A phenylalanine on a β-strand lies at the heart of this site on a methyltransferase from Actinomycetes. The starting nanobody pairs its CDR3 loop with that strand, backbone to backbone, and rests CDR2 against a neighboring patch of charged and nonpolar side chains. All structures and outcomes here are computed, so experiments might show something different.

Target sequence: MPEQDFTAYLDRRDHLGDRTSLYRAVAAHTGARRVLYPGSYLDLAPSTVWPDVTYLDADARARRAFQGSDATALAARRKEYPEHPRITFVPGDYTRTLAELPEAEWDLVLSLYAGPVSEHATRCLRPGGWLLANNSHADAGLAHLDPRYRLAAVLHLDPGRDPGRPRLTTDDLDRCLQPKRPPHPTREQLHAAGSGTAYTHPATAYLFRLHSPAHGR

Starting nanobody: EVQLLESGGGEVQPGGSLRLSCAASGFTISDNPMSWYRQAPGKQREWVSTILYRGMKLYAESVKGRFTISRDNAKNTLYLQMSSLRAEDTAVYYCATTLSTVIVVGSEESFEYWGQGTLVTVKP

Predicted complex (target, then binder):
């Protein structure tokens, strides 16, 4: 049963709504090659899209899966790039571990279903790098309040068995983070709630760009 | 044909410093993860530090702030600069690497190739 955990997890995600399609659209838009995924659990799909992924998770099941299986071989069966996958798993609590990682070494951070990742991971992004966040644990809202980020695009993923291509749009972005019940929550309110705000036109995921000093406001 | 040769061990007083070296051949250290492990008499081997192919450096909690991992790519050599040494740092120190592209940090199972070790003794 050495690779069953990754395979079962990936197959369930492909069946319910293709995260891999979401990652493809992000890859095409950003040109990212080195990806950081705090709170990744068993989602190995980024390694089918990007050649260099660093995964962080405190869950012992994730650690055991990376120790006990050939994650490179699993990713290589589905990869969409010519390089050999490079996969690093860092066990631990990302709120502490991210402070020990190098600054400005990653092109893209994935903040999906994990928590306030943006507050801890932003130091790891290169200037002009990207944050992909969903609304689950409020990180899209927290990133929206963070003056270092600009919302650059949103992604919509059609539900169903025949997944449509995700639509990445760069227009009319403000309404995708407009609360159904104004005013906009404060940072403190988002932390206290621990969950995403109800927005008038929610997106599947929100793509933020970290300001570059050469292209800053 | 991968070979790792540690050197630089010896006796030192508490609070002292040593620099360990690990000369590598048969592969390029800049392309592969490198780790230090140590084993005290009667104890299990424990992780000390890892440097990844991109230069990311990670340390066990017991050595943070006292030990620094580094490498010289031109000499194909890994280093461990140890300072503020304590009696509990007495151990045989090993360097390790793998040609695999999957790493679980802190897991010795990730590493295929090991040196013979160099003894560090911190006097009581």
């Amino acid at each position: 049963m050495p690779e069953q955990d990754f395979t079962a997890y990936l197959d369930r995600r492909d069946h319910l709504g293709d995260r891999t399609s979401l990652y493809r659209a992000v890859a095409a838009h950003t040109g990212a090659r080195r990806v950081l995924y705090p709170g990744s659990y068993l989602d190995l799909a980024p390694s089918t899209v990007w050649p260099d992924v660093t995964y962080l998770d405190a869950d012992a099941r994730a650690r055991r899966a990376f120790q006990g299986s050939d994650a490179t071989a699993l990713a290589a069966r589905r990869k969409e790039y010519p390089e050999h996958p490079r996969i690093t798993f860092v066990p631990g609590d990302y709120t502490r571990t991210l402070a020990e990682l190098p600054e400005a070494e990653w092109d893209l951070v994935l903040s999906l279903y994990a928590g306030p990742v943006s507050e801890h991971a932003t130091r790891c992004l290169r200037p002009g790098g990207w944050l992909l966040a969903n609304n689950s644990h409020a990180d899209a809202g927290l990133a929206h309040l963070d003056p270092r980020y600009r919302l650059a695009a949103v992604l919509h993923l059609d539900p169903g068995r025949d997944p449509g291509r995700p639509r990445l749009t760069t227009d009319d972005l403000d309404r995708c983070l407009q609360p159904k019940r104004p005013p906009h929550p404060t940072r403190e309110q988002l932390h206290a709630a621990g969950s995403g705000t109800a927005y008038t036109h929610p997106a599947t995921a929100y793509l933020f760009r970290l300001h570059s000093p050469a292209h800053g406001r | 044909e991968v070979q790792l040769l540690e050197s630089g061990g010896g006796e030192v007083q508490p609070g002292g410093s040593l620099r360990l070296s690990c000369a590598a051949s048969g592969f390029t250290i800049s392309d592969n993860p490198m780790s230090w492990y140590r084993q005290a008499p009667g104890k299990q081997r424990e992780w000390v530090s890892t440097i990844l192919y991109r230069g990311m450096k990670l340390y066990a909690e017991s050595v943070k702030g006292r030990f620094t991992i580094s490498r010289d790519n031109a000499k194909n050599t890994l280093y461990l600069q140890m300072s503020s040494l304590r009696a509990e740092d007495t151990a045989v120190y090993y360097c390790a690497t793998t040609l695999s592209t999957v790493i679980v940090v802190g897991s010795e199972e990730s590493f295929e190739y090991w040196g013979q070790g160099t003894l560090v003794t911190v006097k009581p």

Residues are numbered sequentially along each chain, not by an antibody scheme. Each design is compared with the reference, the best sequence so far, which is initially the starting nanobody.

The first design carries G55R in CDR2, where the glycine makes no steady contact with the target. The mutation is predicted to stabilize the complex. The arginine forms a salt bridge with target E105 and a hydrogen bond to the backbone of target E103, so a positive side chain probably suits this acidic loop. This design becomes the reference.

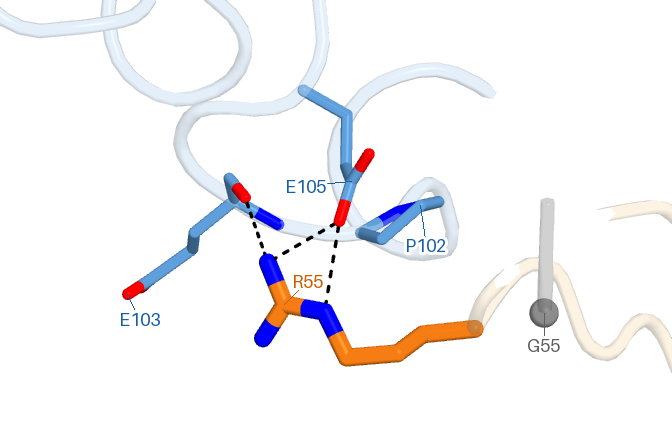
G55R beside target P102, E103 and E105, with the old side chain in gray, the new one in orange and target residues in blue. The close-ups each come from a single predicted structure, whose polar contacts are dashed; the discussion ignores those that don't recur across predictions.

Next door, R54Y replaces an arginine that lies against the like-charged target R34. The variant is modelled as affinity-neutral. The tyrosine touches target R34 and E105, and any relief from repulsion may be offset by the loss of a positive charge near the acidic loop. The reference keeps R54.

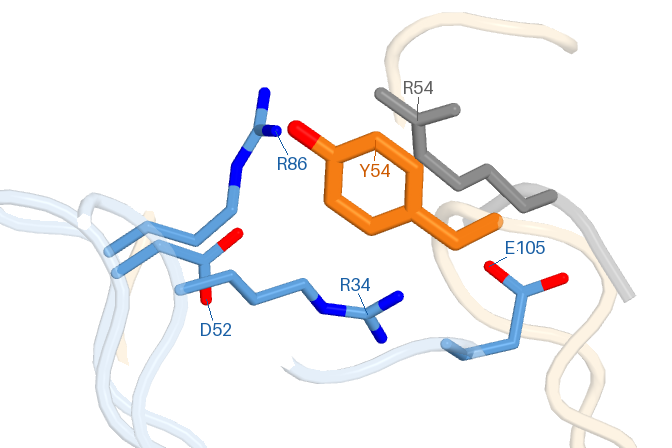
R54Y with target R34, D52, R86 and E105.

M56D changes a CDR2 methionine that rests on target P102 and W106. Once it is introduced, the predicted interaction weakens sharply. The aspartate keeps the proline contact and forms a salt bridge with target R34, but it loses the tryptophan and sits close to target E105. Lost packing and charge repulsion probably outweigh the new bridge, and the mutation is dropped.

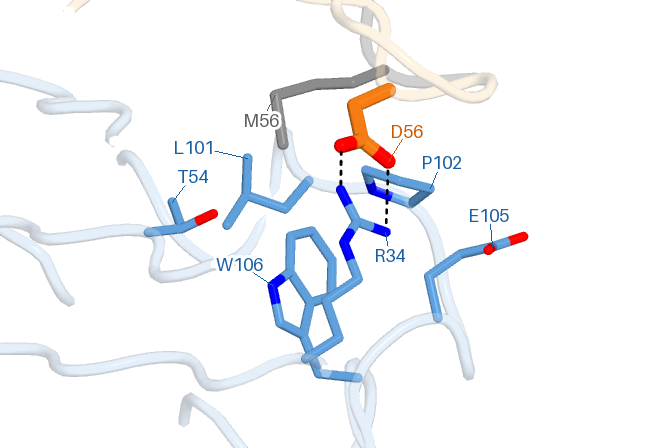
M56D among target R34, T54, L101, P102, E105 and W106.

In CDR3, I103F alters a residue whose backbone hydrogen bonds to target I87 and F89. The mutation is computed to destabilize the complex. Those bonds persist, and binder V102 gains a contact with target A71, so the contacts do not explain the loss. One possibility is that β-branched isoleucine better supports the extended conformation needed for strand pairing. I103 stays.

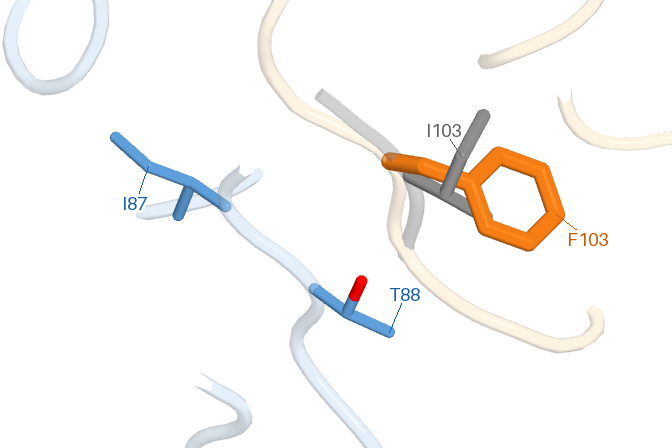
I103F beside target I87 and T88.

V102L lengthens a CDR3 side chain that touches target T72 and I87. This variant is predicted to enhance affinity. Leucine contacts target A71 and I87, while binder T101 gains a contact with target R86 and binder V104 loses one with target P91. The longer side chain may fit better between the target's helix and strand. V102L joins G55R in the reference.

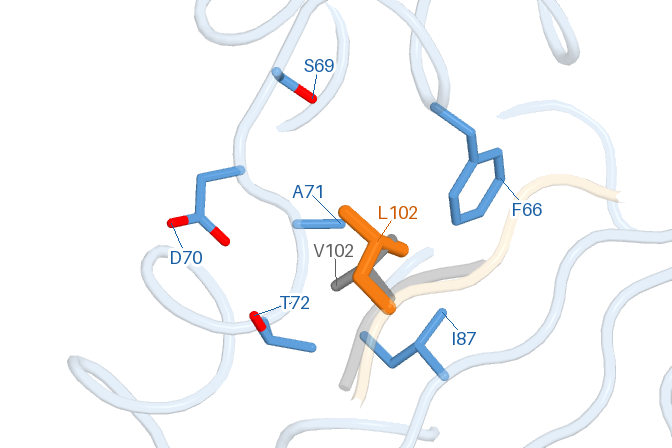
V102L with target F66, A71, T72 and I87.

R54Y is now made in this background, where the arginine lies against target R34 and also forms a salt bridge with target E105. With the tyrosine in place, the modelled interaction persists essentially unaltered. The ring still touches target R34, and losing an attraction together with a repulsion plausibly leaves little net change. The reference stands.

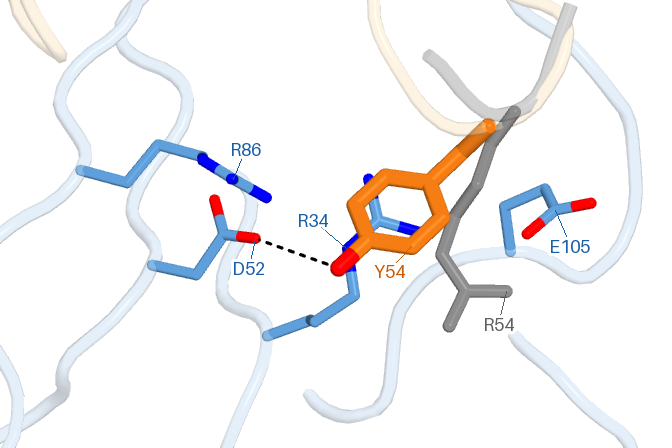
R54Y in the V102L background, with target R34, D52, R86 and E105.

The next design combines I29V and M56R. Binder I29, in CDR1, has no steady target contact, whereas M56 touches target L101, P102 and W106. Together the mutations are predicted to stabilize the complex. V29 likewise makes no steady contact, but R56 forms salt bridges with target D52 and E105 while retaining target P102 and W106, despite the nearby positive charge of target R34. Binder L58 also gains a contact with target L101.

Arginine offers a long aliphatic stem for packing and a charged tip for acidic partners. That makes it the likelier contributor, although this design cannot separate the two mutations. Both are carried forward.

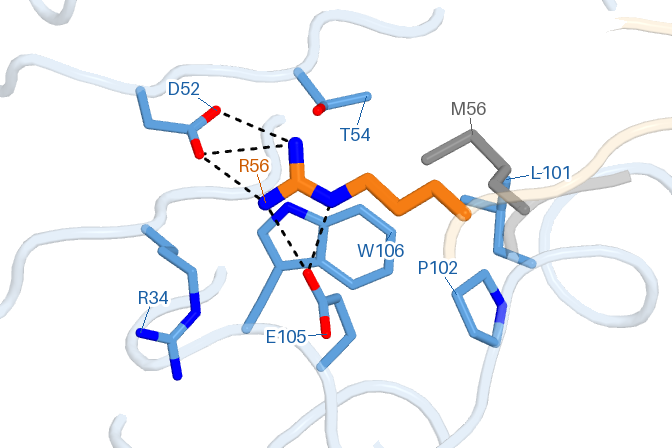
M56R among target R34, D52, P102, E105 and W106.

R54G and E109K are also made together. Binder R54 touches target R34 and bridges to target E105, while E109 in CDR3 only grazes target Q67. The double variant is computed to be affinity-neutral. G54 scarcely reaches target E105, and K109 has no steady partner. The salt bridge from position 54 therefore seems dispensable, unless the two mutations compensate for each other. Neither is kept.

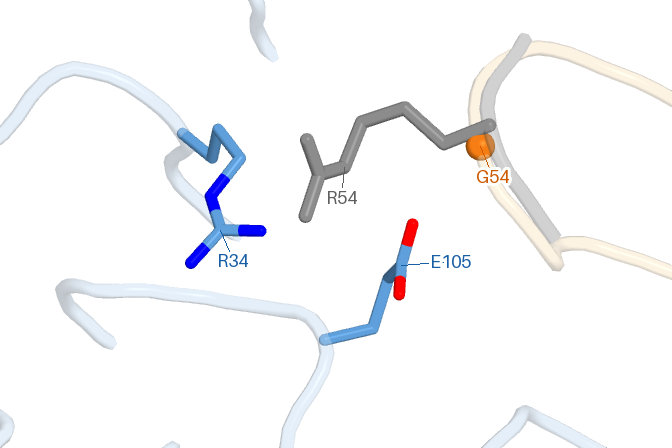
R54G beside target R34 and E105.

I103L puts an isomer in place of the isoleucine that pairs with target I87 and F89. Once it is introduced, predicted binding weakens greatly. The backbone hydrogen bonds remain, so the contacts again offer no explanation. Leucine, like phenylalanine, lacks a β-branch, which fits the idea that side-chain shape supports the binder's strand here. The reference retains isoleucine.

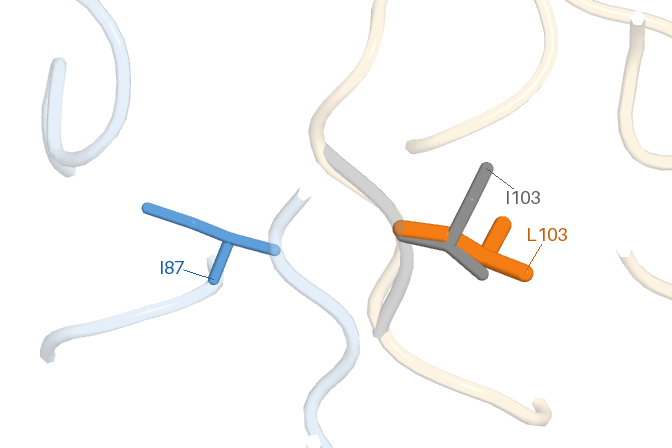
I103L beside target I87.

I103W and V104I change that same strand-pairing residue and its neighbor, a valine nestled against target F66, Q67 and F89. The pair is predicted to destabilize the complex severely. W103 keeps the backbone bonds and adds a contact with target T88, and I104 keeps the valine's partners. Elsewhere, binder S107 loses its hydrogen bond to target Q67, and binder L58 and K64 lose packing against target V90 and E100, respectively. Added bulk may shift the binder, but neither mutation can be blamed alone. Both are discarded.

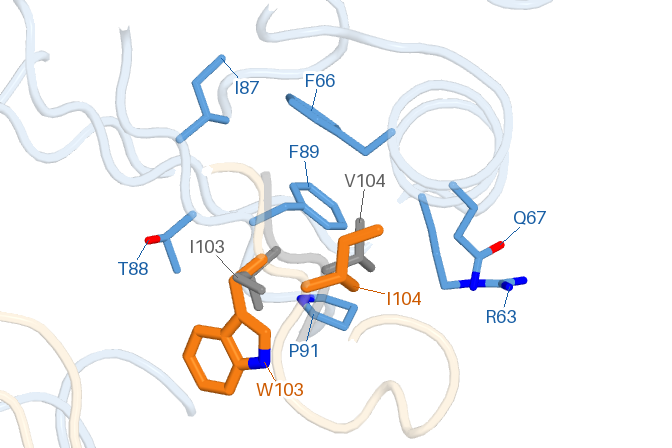
I103W and V104I with target F66, Q67, I87, T88 and F89.

Another design pairs K57R with V104W. Binder K57, in CDR2, only brushes target E100, while V104 sits against target F66, Q67 and F89. This variant is expected to reduce affinity greatly. No reliable bound arrangement emerges, so new contacts cannot be assigned. Tryptophan may be too large for the space the valine occupies, though an effect of K57R cannot be excluded. The reference is unchanged.

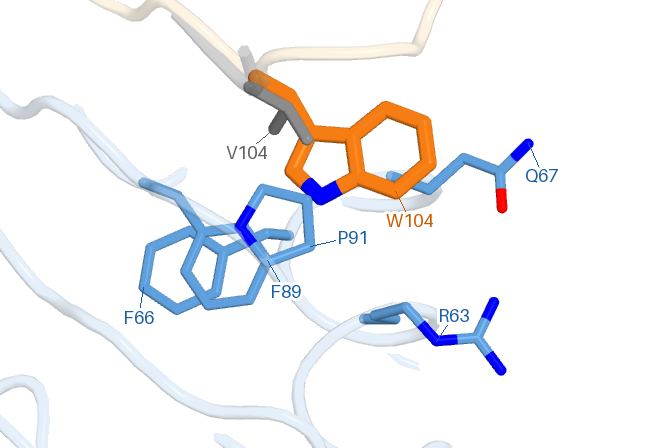
V104W with target R63, F66, Q67, F89 and P91.

R55G restores the original glycine in place of an arginine that, in the current reference, makes only glancing contact with target P102. With this reversion, the modelled interaction weakens markedly. Glycine has no steady contact, and binder R54 and R56 both lose packing against target E105. R55 may therefore matter less for any single salt bridge than for its general positive charge, or for restraining a loop that glycine leaves flexible. R55 is retained.

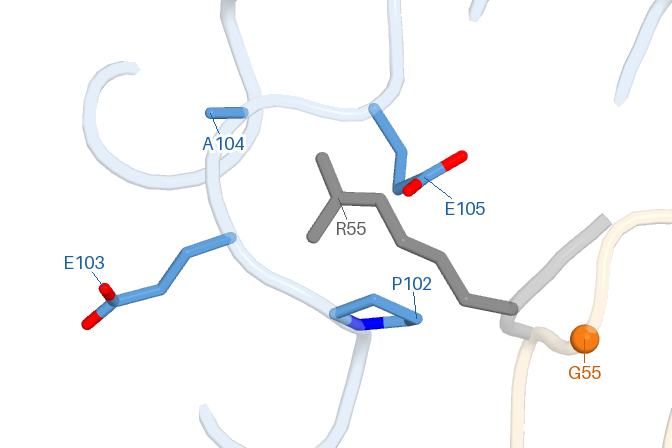
R55G beside target P102, E103, A104 and E105.

Y53E replaces a CDR2 tyrosine that lies against target R86. The mutation is predicted to destabilize the complex strongly. Glutamate still touches that arginine but forms no salt bridge, and binder R54 and L58 lose packing against target E105 and V90, respectively. An aromatic face probably suits this spot better than a carboxylate, showing that an opposite charge is not automatically a better partner. Y53 stays.

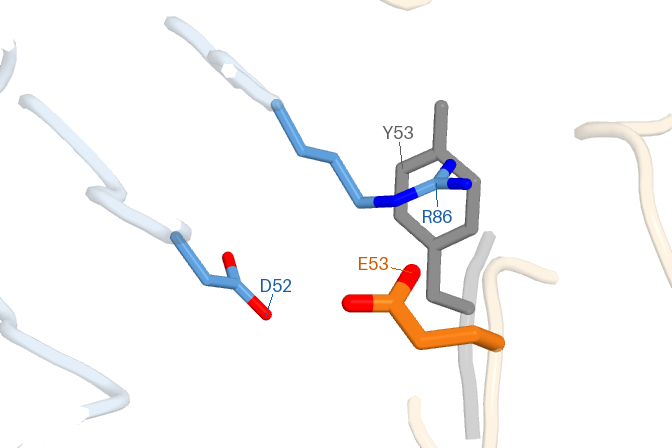
Y53E beside target D52 and R86.

R56N shortens the binder residue that bridges to target D52 and E105 and rests on target P102 and W106. The variant is computed to reduce affinity. Asparagine keeps only the proline contact, and binder R54 loses packing against target E105. As with aspartate earlier, the result suggests that this position benefits from reach, and probably from positive charge. The mutation is not kept.

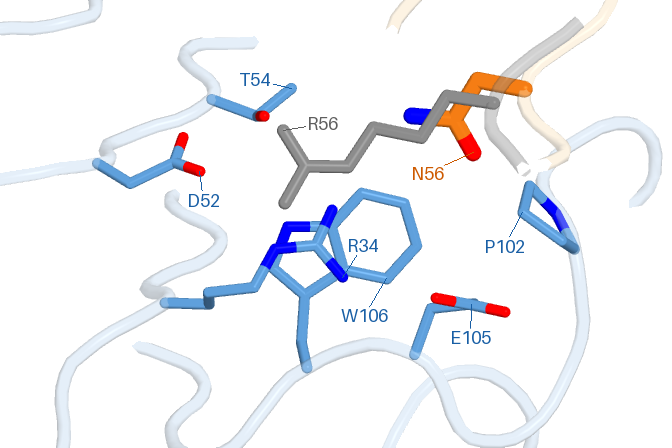
R56N among target R34, D52, P102, E105 and W106.

The best design overall carries I29V, G55R, M56R and V102L. It is predicted to bind far better than the starting nanobody, and its interface is modelled with confidence.

Final nanobody: EVQLLESGGGEVQPGGSLRLSCAASGFTVSDNPMSWYRQAPGKQREWVSTILYRRRKLYAESVKGRFTISRDNAKNTLYLQMSSLRAEDTAVYYCATTLSTLIVVGSEESFEYWGQGTLVTVKP

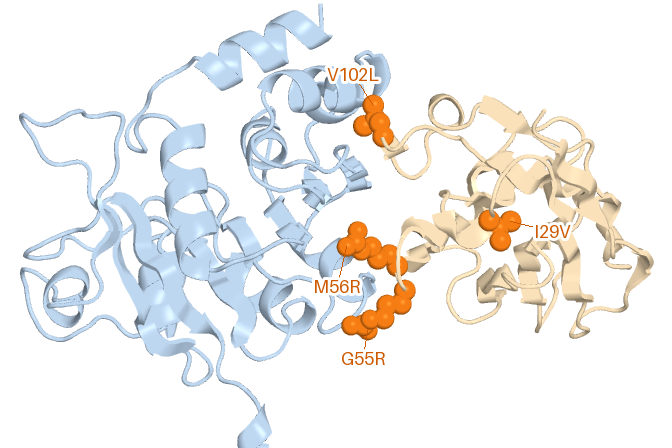
The whole final complex, with the target in pale blue, the binder in pale orange and side chains that differ from the start as orange spheres.

For this target, the predictions favor a CDR3 strand in which binder T101, I103 and V105 hydrogen bond to the backbone of target I87 and F89. Along it, they prefer leucine at 102 against target A71 and I87, β-branched isoleucine at 103, and a compact valine at 104 against target F66 and F89. In CDR2, they favor tyrosine at 53 against target R86, arginine at 55 near the acidic loop, and arginine at 56, which reaches target D52 and E105 while covering target P102 and W106. Binder position 54 appears tolerant. The changes to avoid are acidic residues at 53 or 56, glycine at 55, a short polar side chain at 56, leucine or aromatic residues at 103 and, on the less certain evidence of paired mutations, extra bulk at 104.